Designing a nanobody against cyclic pyranopterin monophosphate synthase

Target, bacterial cyclic pyranopterin monophosphate synthase: MQKLTHINNDGEAEMVDVSSKPQSHRTATATSEVKLTPETVKAITESTIKKGDVLSTARIAGIQAAKKCSELIPLCHLLPISKVSVTFSVREDSIKITAFCKTIAQTGVEMEALTGASIAALTIYDMCKSIDKGIEISCTKLIKKTGGTKKLRDSQ

Starting nanobody, numbered sequentially along the chain: QVQLVESGGGSVQAGGSLRLSCAASGSLDEIFIMGWFRQAPGKEREGVAALNTIFGDTYYADSVKGRFTVSLDNAKNTVYLQMNSLKPEDTALYYCAAGFDAGIRGSLPSRYDYWGQGTQVTVSA

Predicted structure:
């Protein structure tokens, strides 16, 4: 049976001890989607939203949130983030978000990527809510992660 | 670091077909867009087609829409460009490119981070 990693033997929340794990290169990629009317997407791309450039603001918000992930998600370790990127794919009736995080650390960066995608999505929502009453954030998910051991174990 | 190797170029008569392949290897974690560019002698490199590796969205230059199809084989880390109804104007050196910016790509070569060596396509009248 699989054991929940953030629950101790008494069923209480606890932070996982990673002190015995080696540092390694770790990456994670998360995505989210903000569903909007086509008119709102056009307003974003034509920079007619009064609050300013929506995508530039959301990008920075997502980057900052990824770096502050352990302040928001209580049982996540504080990690030295080597890279965060937040990019957008514009569709007719949605904005898709990709957040990528990289670290050298003893545990993974999947929560940092998820947090970055989530806050970028919320920032788009906030900046567009006055002109779009049906905004929906959907499909926030982890796409892939790498790490634990960056270097291949081979006969050298 | 990412290596891109193109193949499948060659000579074909107008109206014919070719399929280009771009095999990607290395650290592919950050690769969110793959694109095809072409450059004819004396002309600037131009974007032909691109594919978002996460969401599957595609882009095509107007000059190739309906004739060219870009696709991805995830198992082989290989992007294909199927070129149908080829014209002499399609003659060029074709490059595969890869980048980390999932949202902006298709036509902007300065936004791609890695490039292949190119494969020649020649279409005779």
């Amino acid at each position: 049976m699989q054991k929940l990693t953030h629950i101790n033997n008494d069923g209480e929340a606890e932070m996982v001890d990673v002190s015995s794990k080696p540092q390694s290169h770790r990456t994670a990629t998360a995505t989210s989607e903000v569903k909007l009317t086509p008119e709102t997407v056009k307003a974003i791309t034509e920079s007619t939203i009064k609050k300013g450039d929506v995508l530039s603001t959301a990008r920075i918000a997502g980057i900052q949130a990824a770096k502050k992930c352990s302040e928001l998600i209580p049982l996540c370790h504080l990690l030295p983030i080597s890279k965060v990127s937040v990019t957008f794919s514009v569709r007719e009736d949605s904005i898709k978000i990709t957040a990528f995080c990289k670290t050298i650390a003893q545990t993974g960066v999947e929560m940092e990527a998820l947090t970055g995608a989530s806050i970028a999505a919320l920032t788009i929502y906030d900046m567009c809510k006055s002109i779009d009453k049906g905004i929906e954030i959907s499909c926030t998910k982890l796409i892939k992660k790498t790490g634990g051991t960056k270097k291949l174990r081979d006969s050298q | 670091q990412v290596q891109l190797v193109e193949s499948g170029g060659g000579s074909v008569q107008a109206g014919g077909s070719l399929r280009l392949s771009c095999a990607a290897s290395g650290s592919l974690d950050e690769i969110f867009i793959m694109g095809w560019f072409r450059q004819a002698p004396g002309k600037e490199r131009e974007g032909v087609a691109a594919l978002n590796t996460i969401f599957g969205d595609t882009y095509y230059a107007d000059s190739v829409k309906g004739r060219f199809t870009v696709s991805l084989d995830n198992a082989k880390n290989t992007v294909y460009l199927q070129m149908n109804s080829l014209k002499p104007e399609d003659t060029a050196l074709y490059y595969c490119a890869a980048g980390f910016d999932a949202g902006i790509r298709g036509s902007l070569p300065s936004r791609y981070d890695y490039w292949g060596q190119g494969t020649q396509v020649t279409v005779s009248a």

Every structure and binding outcome here is a computed prediction, with nothing measured in an assay.

Step 1. If we make Phe32Leu and Asp101Phe in the starting nanobody, our first parent sequence, do we lose affinity? Prediction: yes, it falls sharply. In the parent, Phe32 in CDR1 rests against target Thr98 and Phe100, and Asp101 in CDR3 against target Thr87. The variant has no reliable pose, so contacts cannot tell us which swap is responsible. Both are dropped.

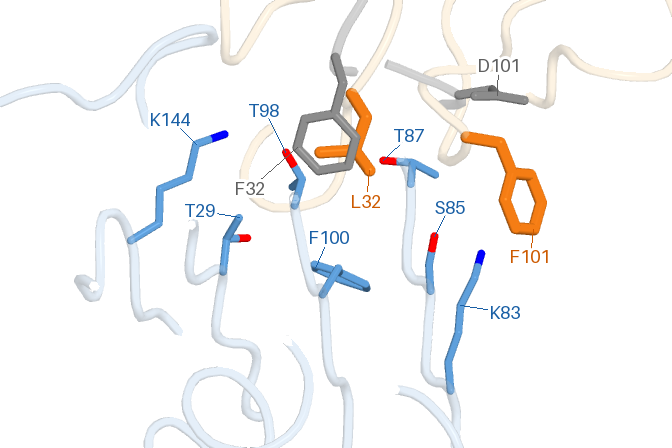
Phe32Leu and Asp101Phe with target Thr87, Thr98 and Phe100, showing old side chains in gray, new ones in orange and target residues in blue. Each close-up shows one of several predicted models, with close polar atoms joined by dashes; the text follows the consensus of the predictions, so the two can differ.

Step 2. What verdict would you give Phe32Gln, Asn52Glu and Ala102Pro for binding the target? Prediction: favourable; binding goes up. Gln32 trades aromatic packing for hydrogen bonds to target Thr87 and Thr98. In CDR2, Asn52 only grazes target Ser89, whereas Glu52 hydrogen-bonds to it and forms a salt bridge with target Arg91. Pro102 adds packing against target Phe88 and Ser89, and binder Gly103 gains a backbone bond to target Val90. Better polar pairing plausibly helps, though the swaps share the credit. This becomes the parent sequence.

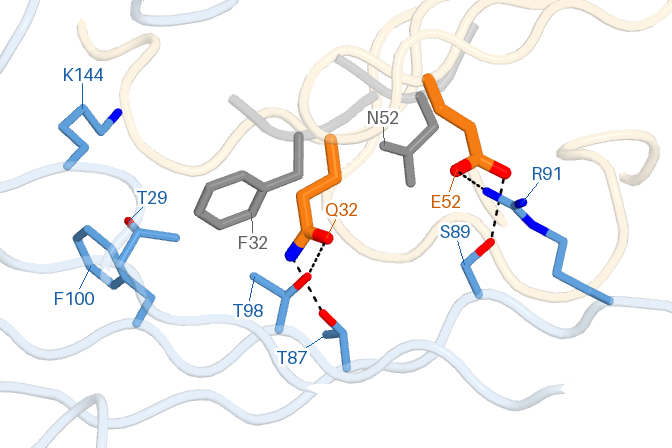
Phe32Gln and Asn52Glu with target Thr87, Ser89, Arg91 and Thr98.

Step 3. What consequence do you expect from Gln32Asn and Tyr59Gly for target engagement? Prediction: probably no change. The shorter Asn32 keeps the hydrogen bond to target Thr87 but misses Thr98, and Gly59 gives up only glancing CDR2 contacts. Binder Asp101 gains a bond to the backbone of target Phe88, while binder Arg105 comes close to the like-charged target Arg91. Gains and losses may cancel, and the parent stays.

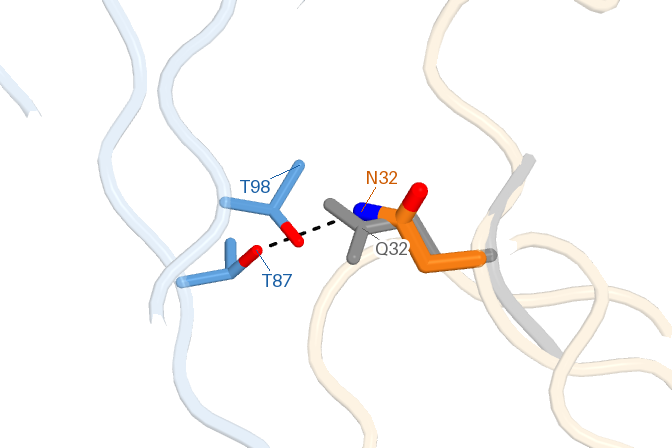
Gln32Asn with target Thr87 and Thr98.

Step 4. Could you tell me whether the Arg105Val, Pro109Lys variant loses or gains affinity relative to the parent sequence? Prediction: it gains affinity. Neither original CDR3 residue touches the target steadily, nor does Lys109. Val105, however, bonds backbone to backbone with target Val90. Binder Glu30 and Asp101 also gain hydrogen bonds, to target Ser85 and the Phe88 backbone respectively. Removing a positive charge near target Arg91 may help the loop settle. Both swaps are carried forward.

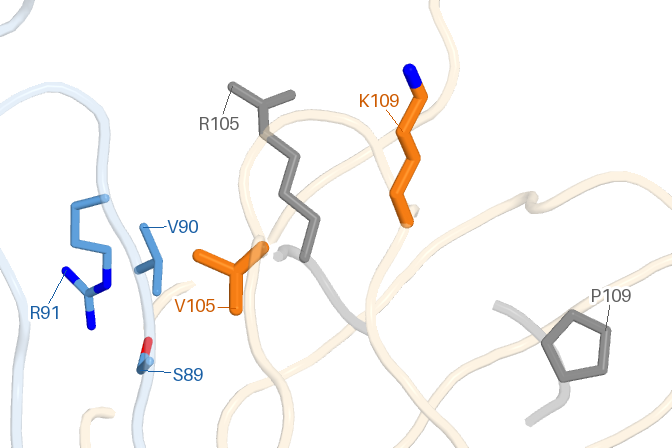
Arg105Val and Pro109Lys with target Ser89, Val90 and Arg91.

Step 5. Do Glu30Asp, Tyr59Gln and Arg111Trp cost us affinity? Prediction: yes, a great deal. Asp30 retains the salt bridge to target Lys83 but loses the hydrogen bond to Ser85, perhaps for lack of reach. Gln59 and Trp111 make no steady contact. The pose shifts, and binder Asp101 and Gly103 lose their bonds to the target Phe88 backbone. We keep the parent.

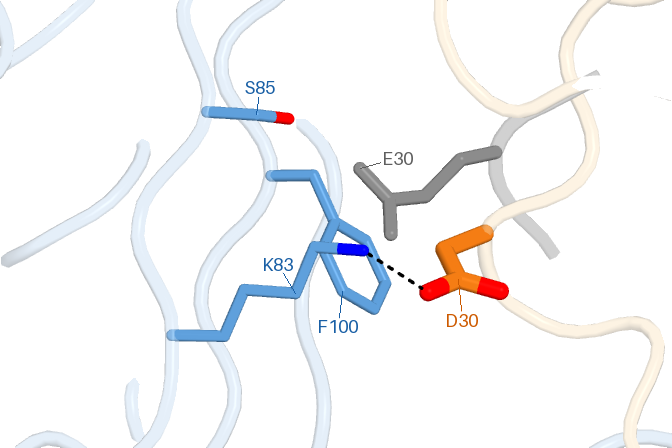
Glu30Asp with target Lys83, Ser85 and Phe100.

Step 6. How would you judge Asp29Thr, Glu52His and Ile104Tyr for binding? Prediction: very unfavourable; binding drops steeply. Thr29 loses the salt bridge to target Lys144, and His52 loses the bonds to target Ser89 and Arg91. Ile104 nestles against target Thr45 and Val90, but the bulkier Tyr104 lies against target Ser56 in a shifted pose. Removing acidic partners for the target's basic residues is a plausible cause. None is kept.

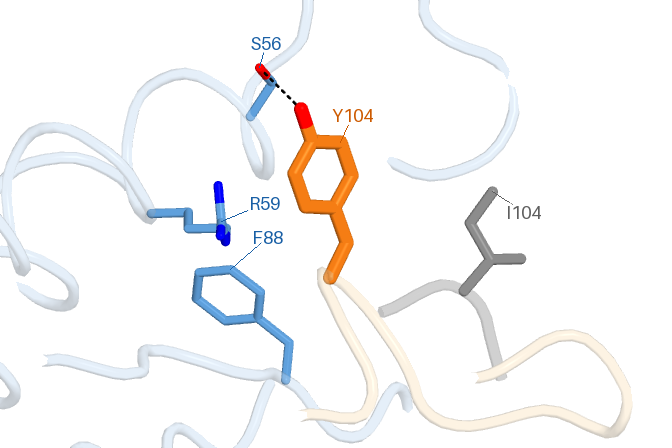
Ile104Tyr with target Ser56, Arg59 and Phe88, the old binder overlaid on the new pose.

Step 7. What do Asp57Asn and Gly103Ser do to target engagement? Prediction: they probably weaken it. Asn57 replaces a salt bridge to target Arg91 with a neutral hydrogen bond. Gly103 pairs with the backbone of target Phe88 and Val90, whereas Ser103 has no steady contact, and the pose shifts. Glycine may permit a close approach that a side chain hinders, although the lost charge could also matter. The parent stands.

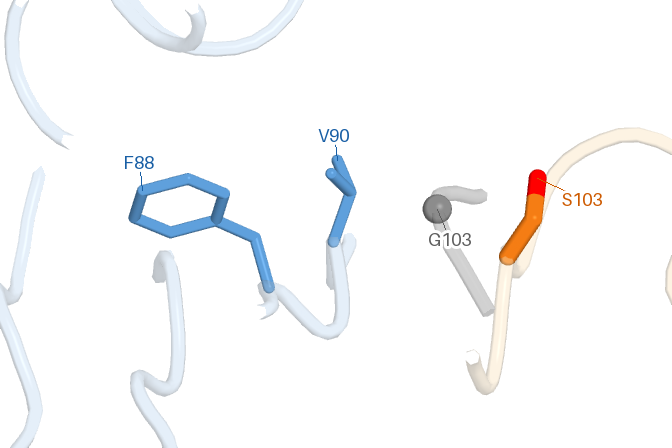
Gly103Ser with target Phe88 and Val90.

Step 8. Does the Ile54Leu, Phe55Ile, Tyr59Ile variant lose or gain affinity? Prediction: it loses heavily. In the parent's CDR2, Ile54 leans on target Ile143, and Phe55 covers target Thr31, Ser89 and Lys96. The variant takes a different pose, with Leu54 on target Thr29, Ile55 on target Lys96 and Ile143, and Ile59 making no steady contact. These side chains are all hydrophobic, so shape may be what matters. The swaps are discarded.

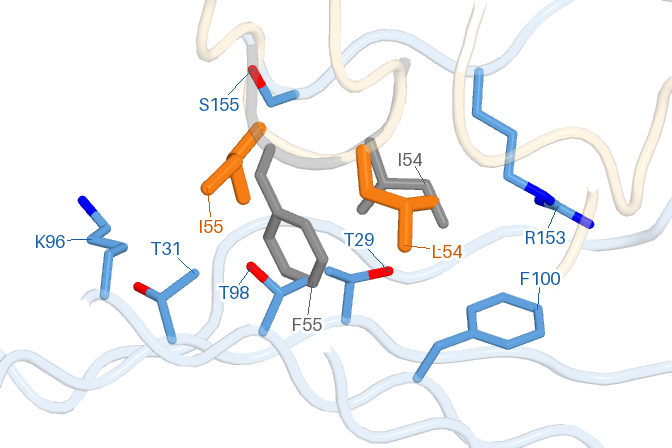
Phe55Ile and Ile54Leu with target Thr29, Thr31 and Lys96, the old binder overlaid on the new pose.

Step 9. If we make Phe55Glu and Val105Asn, do we lose affinity? Prediction: yes, affinity falls. Glu55 exchanges ring packing for salt bridges to target Lys96 and Lys141, while Asn105 loses the backbone bond to target Val90. The pose shifts, breaking binder Asp29's salt bridge to target Lys144. The new charge pairs apparently do not repay these losses, and the parent remains.

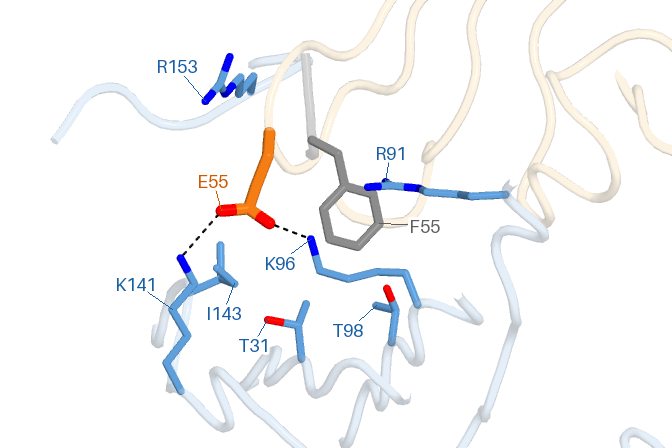
Phe55Glu with target Thr31, Lys96 and Lys141.

Step 10. What is your verdict on Gln32Leu, Phe100Tyr and Arg111Tyr? Prediction: neutral; binding is flat. Leu32 still touches target Thr98 but cannot hydrogen-bond to it. Binder residue 100 brushes target Thr87 either way, and residue 111 has no steady contact. Binder Asp101 loses its links to target Arg59, Thr87 and Phe88, and the contacts do not explain why this is tolerated. The parent is unchanged.

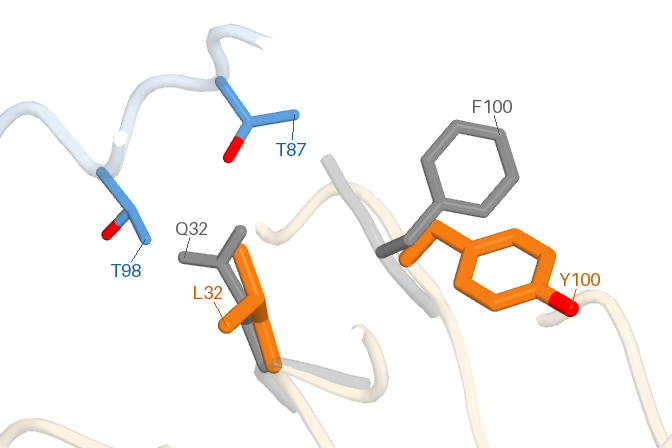
Gln32Leu and Phe100Tyr with target Thr87 and Thr98.

Step 11. What follows for target engagement from Ile54Leu and Tyr59Val? Prediction: probably weaker engagement. Leu54 keeps contact with target Ile143 and adds Thr98, while Val59 loses a faint touch on target Arg91. Binder Asp101 loses its bond to the target Phe88 backbone, but that also happens in step 10 without penalty, so the cause is unclear. Neither swap is retained.

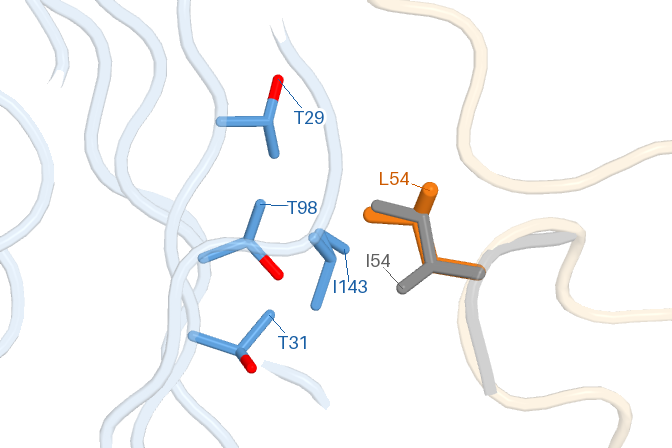
Ile54Leu with target Thr98 and Ile143.

Step 12. Can you tell whether Gln32Asn with Phe100Glu loses or gains affinity against the parent sequence? Prediction: it gains affinity. Asn32 hydrogen-bonds to target Thr87, where this parent's Gln32 bonds to Thr98, and binder Val105 adds packing on target Ser89. Glu100, like the phenylalanine it replaces, only skims target Thr87, though its charge may suit the basic surroundings. Step 3 pairs Gln32Asn with another swap on another parent, so neither effect is isolated. This becomes the parent sequence.

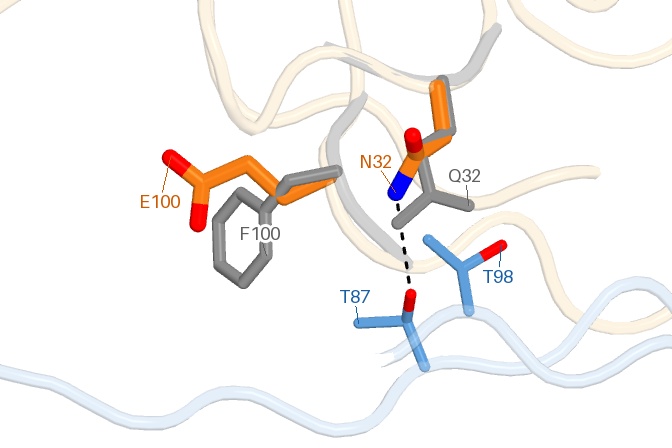
Gln32Asn and Phe100Glu with target Thr87 and Thr98.

Step 13. Do we lose affinity with Glu52Asp, Phe55Asp and Asp101Glu? Prediction: yes, it plummets. The shorter Asp52 contacts neither target Ser89 nor Arg91. Asp55 trades ring packing for a salt bridge to target Lys96. In a different pose, Glu101 pairs with target Lys83 instead of Arg59. Two of these swaps preserve charge, suggesting that side-chain length may matter too. We stay with the parent.

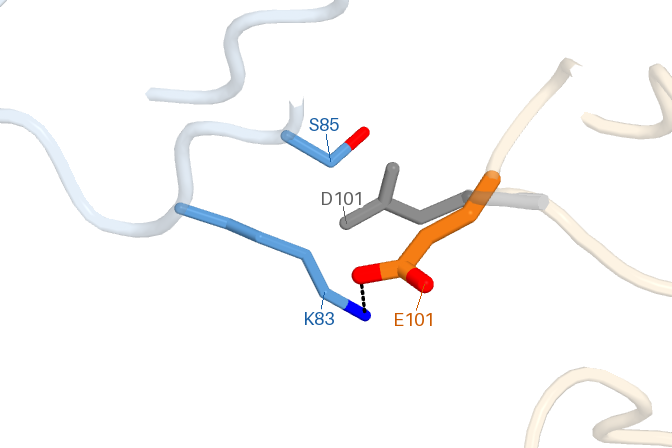
Asp101Glu with target Lys83 and Ser85, the old binder overlaid on the new pose.

Step 14. How would you rate Phe55Trp and Glu100Tyr for binding? Prediction: neutral; binding holds level. Trp55 preserves packing on target Thr31 and Lys96 and adds Ser89, which binder Val105 stops touching. Tyr100 grazes target Thr87 much as Glu100 does. The target seems to have room for a larger ring at binder position 55, but the parent is kept.

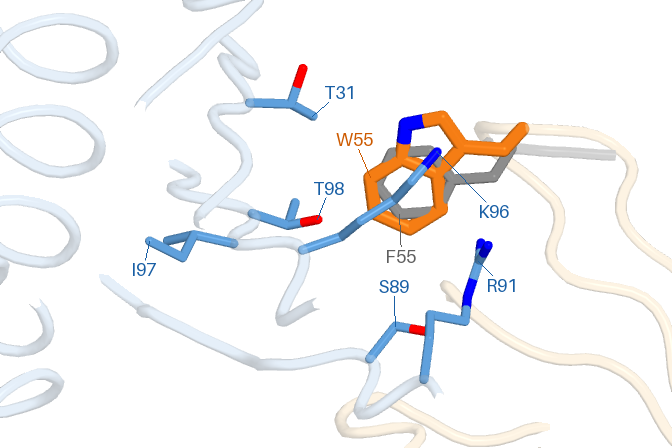
Phe55Trp with target Thr31, Ser89 and Lys96.

Step 15. What consequence do Glu52Asn, Pro102Ala and Lys109Pro have for target engagement? Prediction: probably much weaker engagement. All three restore starting residues. Asn52 loses the bonds to target Ser89 and Arg91, Ala102 loses a light touch on target Phe88, and position 109 still has no steady contact. The pose shifts, and binder Gly103 unpairs from target Phe88. Losing Glu52 is a plausible cause, though proline's stiffening of CDR3 at 102 may also count. The parent stays.

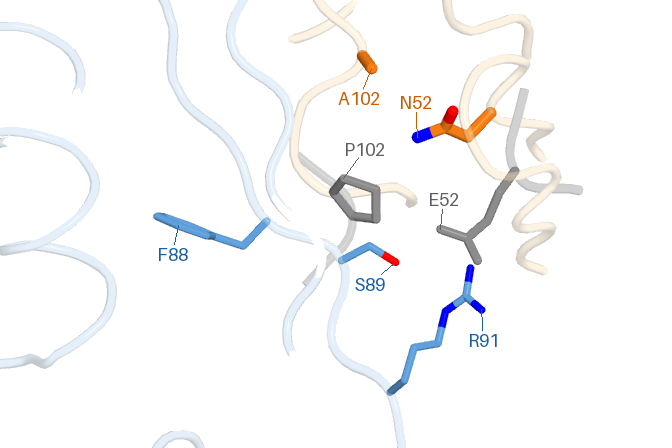
Glu52Asn and Pro102Ala with target Phe88, Ser89 and Arg91.

The best design comes from step 12 and carries Phe32Asn, Asn52Glu, Phe100Glu, Ala102Pro, Arg105Val and Pro109Lys. It is predicted to bind far better than the start, with a confidently modelled interface.

Final nanobody: QVQLVESGGGSVQAGGSLRLSCAASGSLDEINIMGWFRQAPGKEREGVAALETIFGDTYYADSVKGRFTVSLDNAKNTVYLQMNSLKPEDTALYYCAAGEDPGIVGSLKSRYDYWGQGTQVTVSA

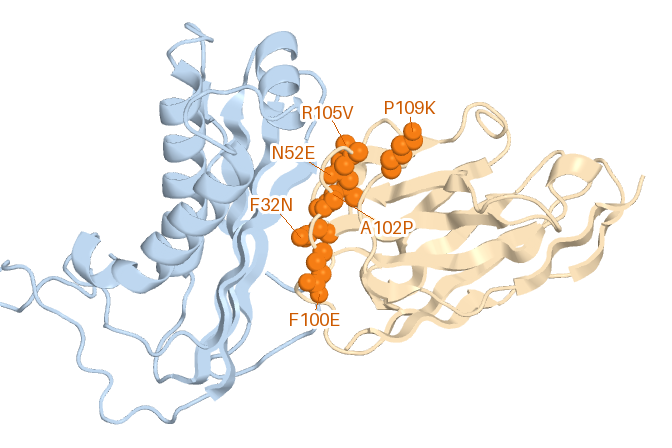
The whole final complex, with the target pale blue, the binder pale orange and side chains that differ from the start as orange spheres.

What does this target want? The predictions favour acidic binder residues facing its basic ones: Asp29 for target Lys144, Glu30 for Lys83, Glu52 and Asp57 for Arg91, and Asp101 for Arg59. They favour a CDR3 that pairs with the backbone of target Phe88 and Val90 through Gly103 and Val105, with Pro102 and Ile104 alongside. In CDR2, Ile54 suits target Ile143, and an aromatic ring at 55 suits target Thr31 and Lys96. Asn32 offers a small polar partner for target Thr87, though that position appears more forgiving.

Since swaps always come in groups, the cautions are inferences. The predictions argue against changing the length of the acids at binder positions 30, 52 and 101, removing the charge at 52, replacing the ring at 55 with an acid or isoleucine, or adding bulk at 103 or 104.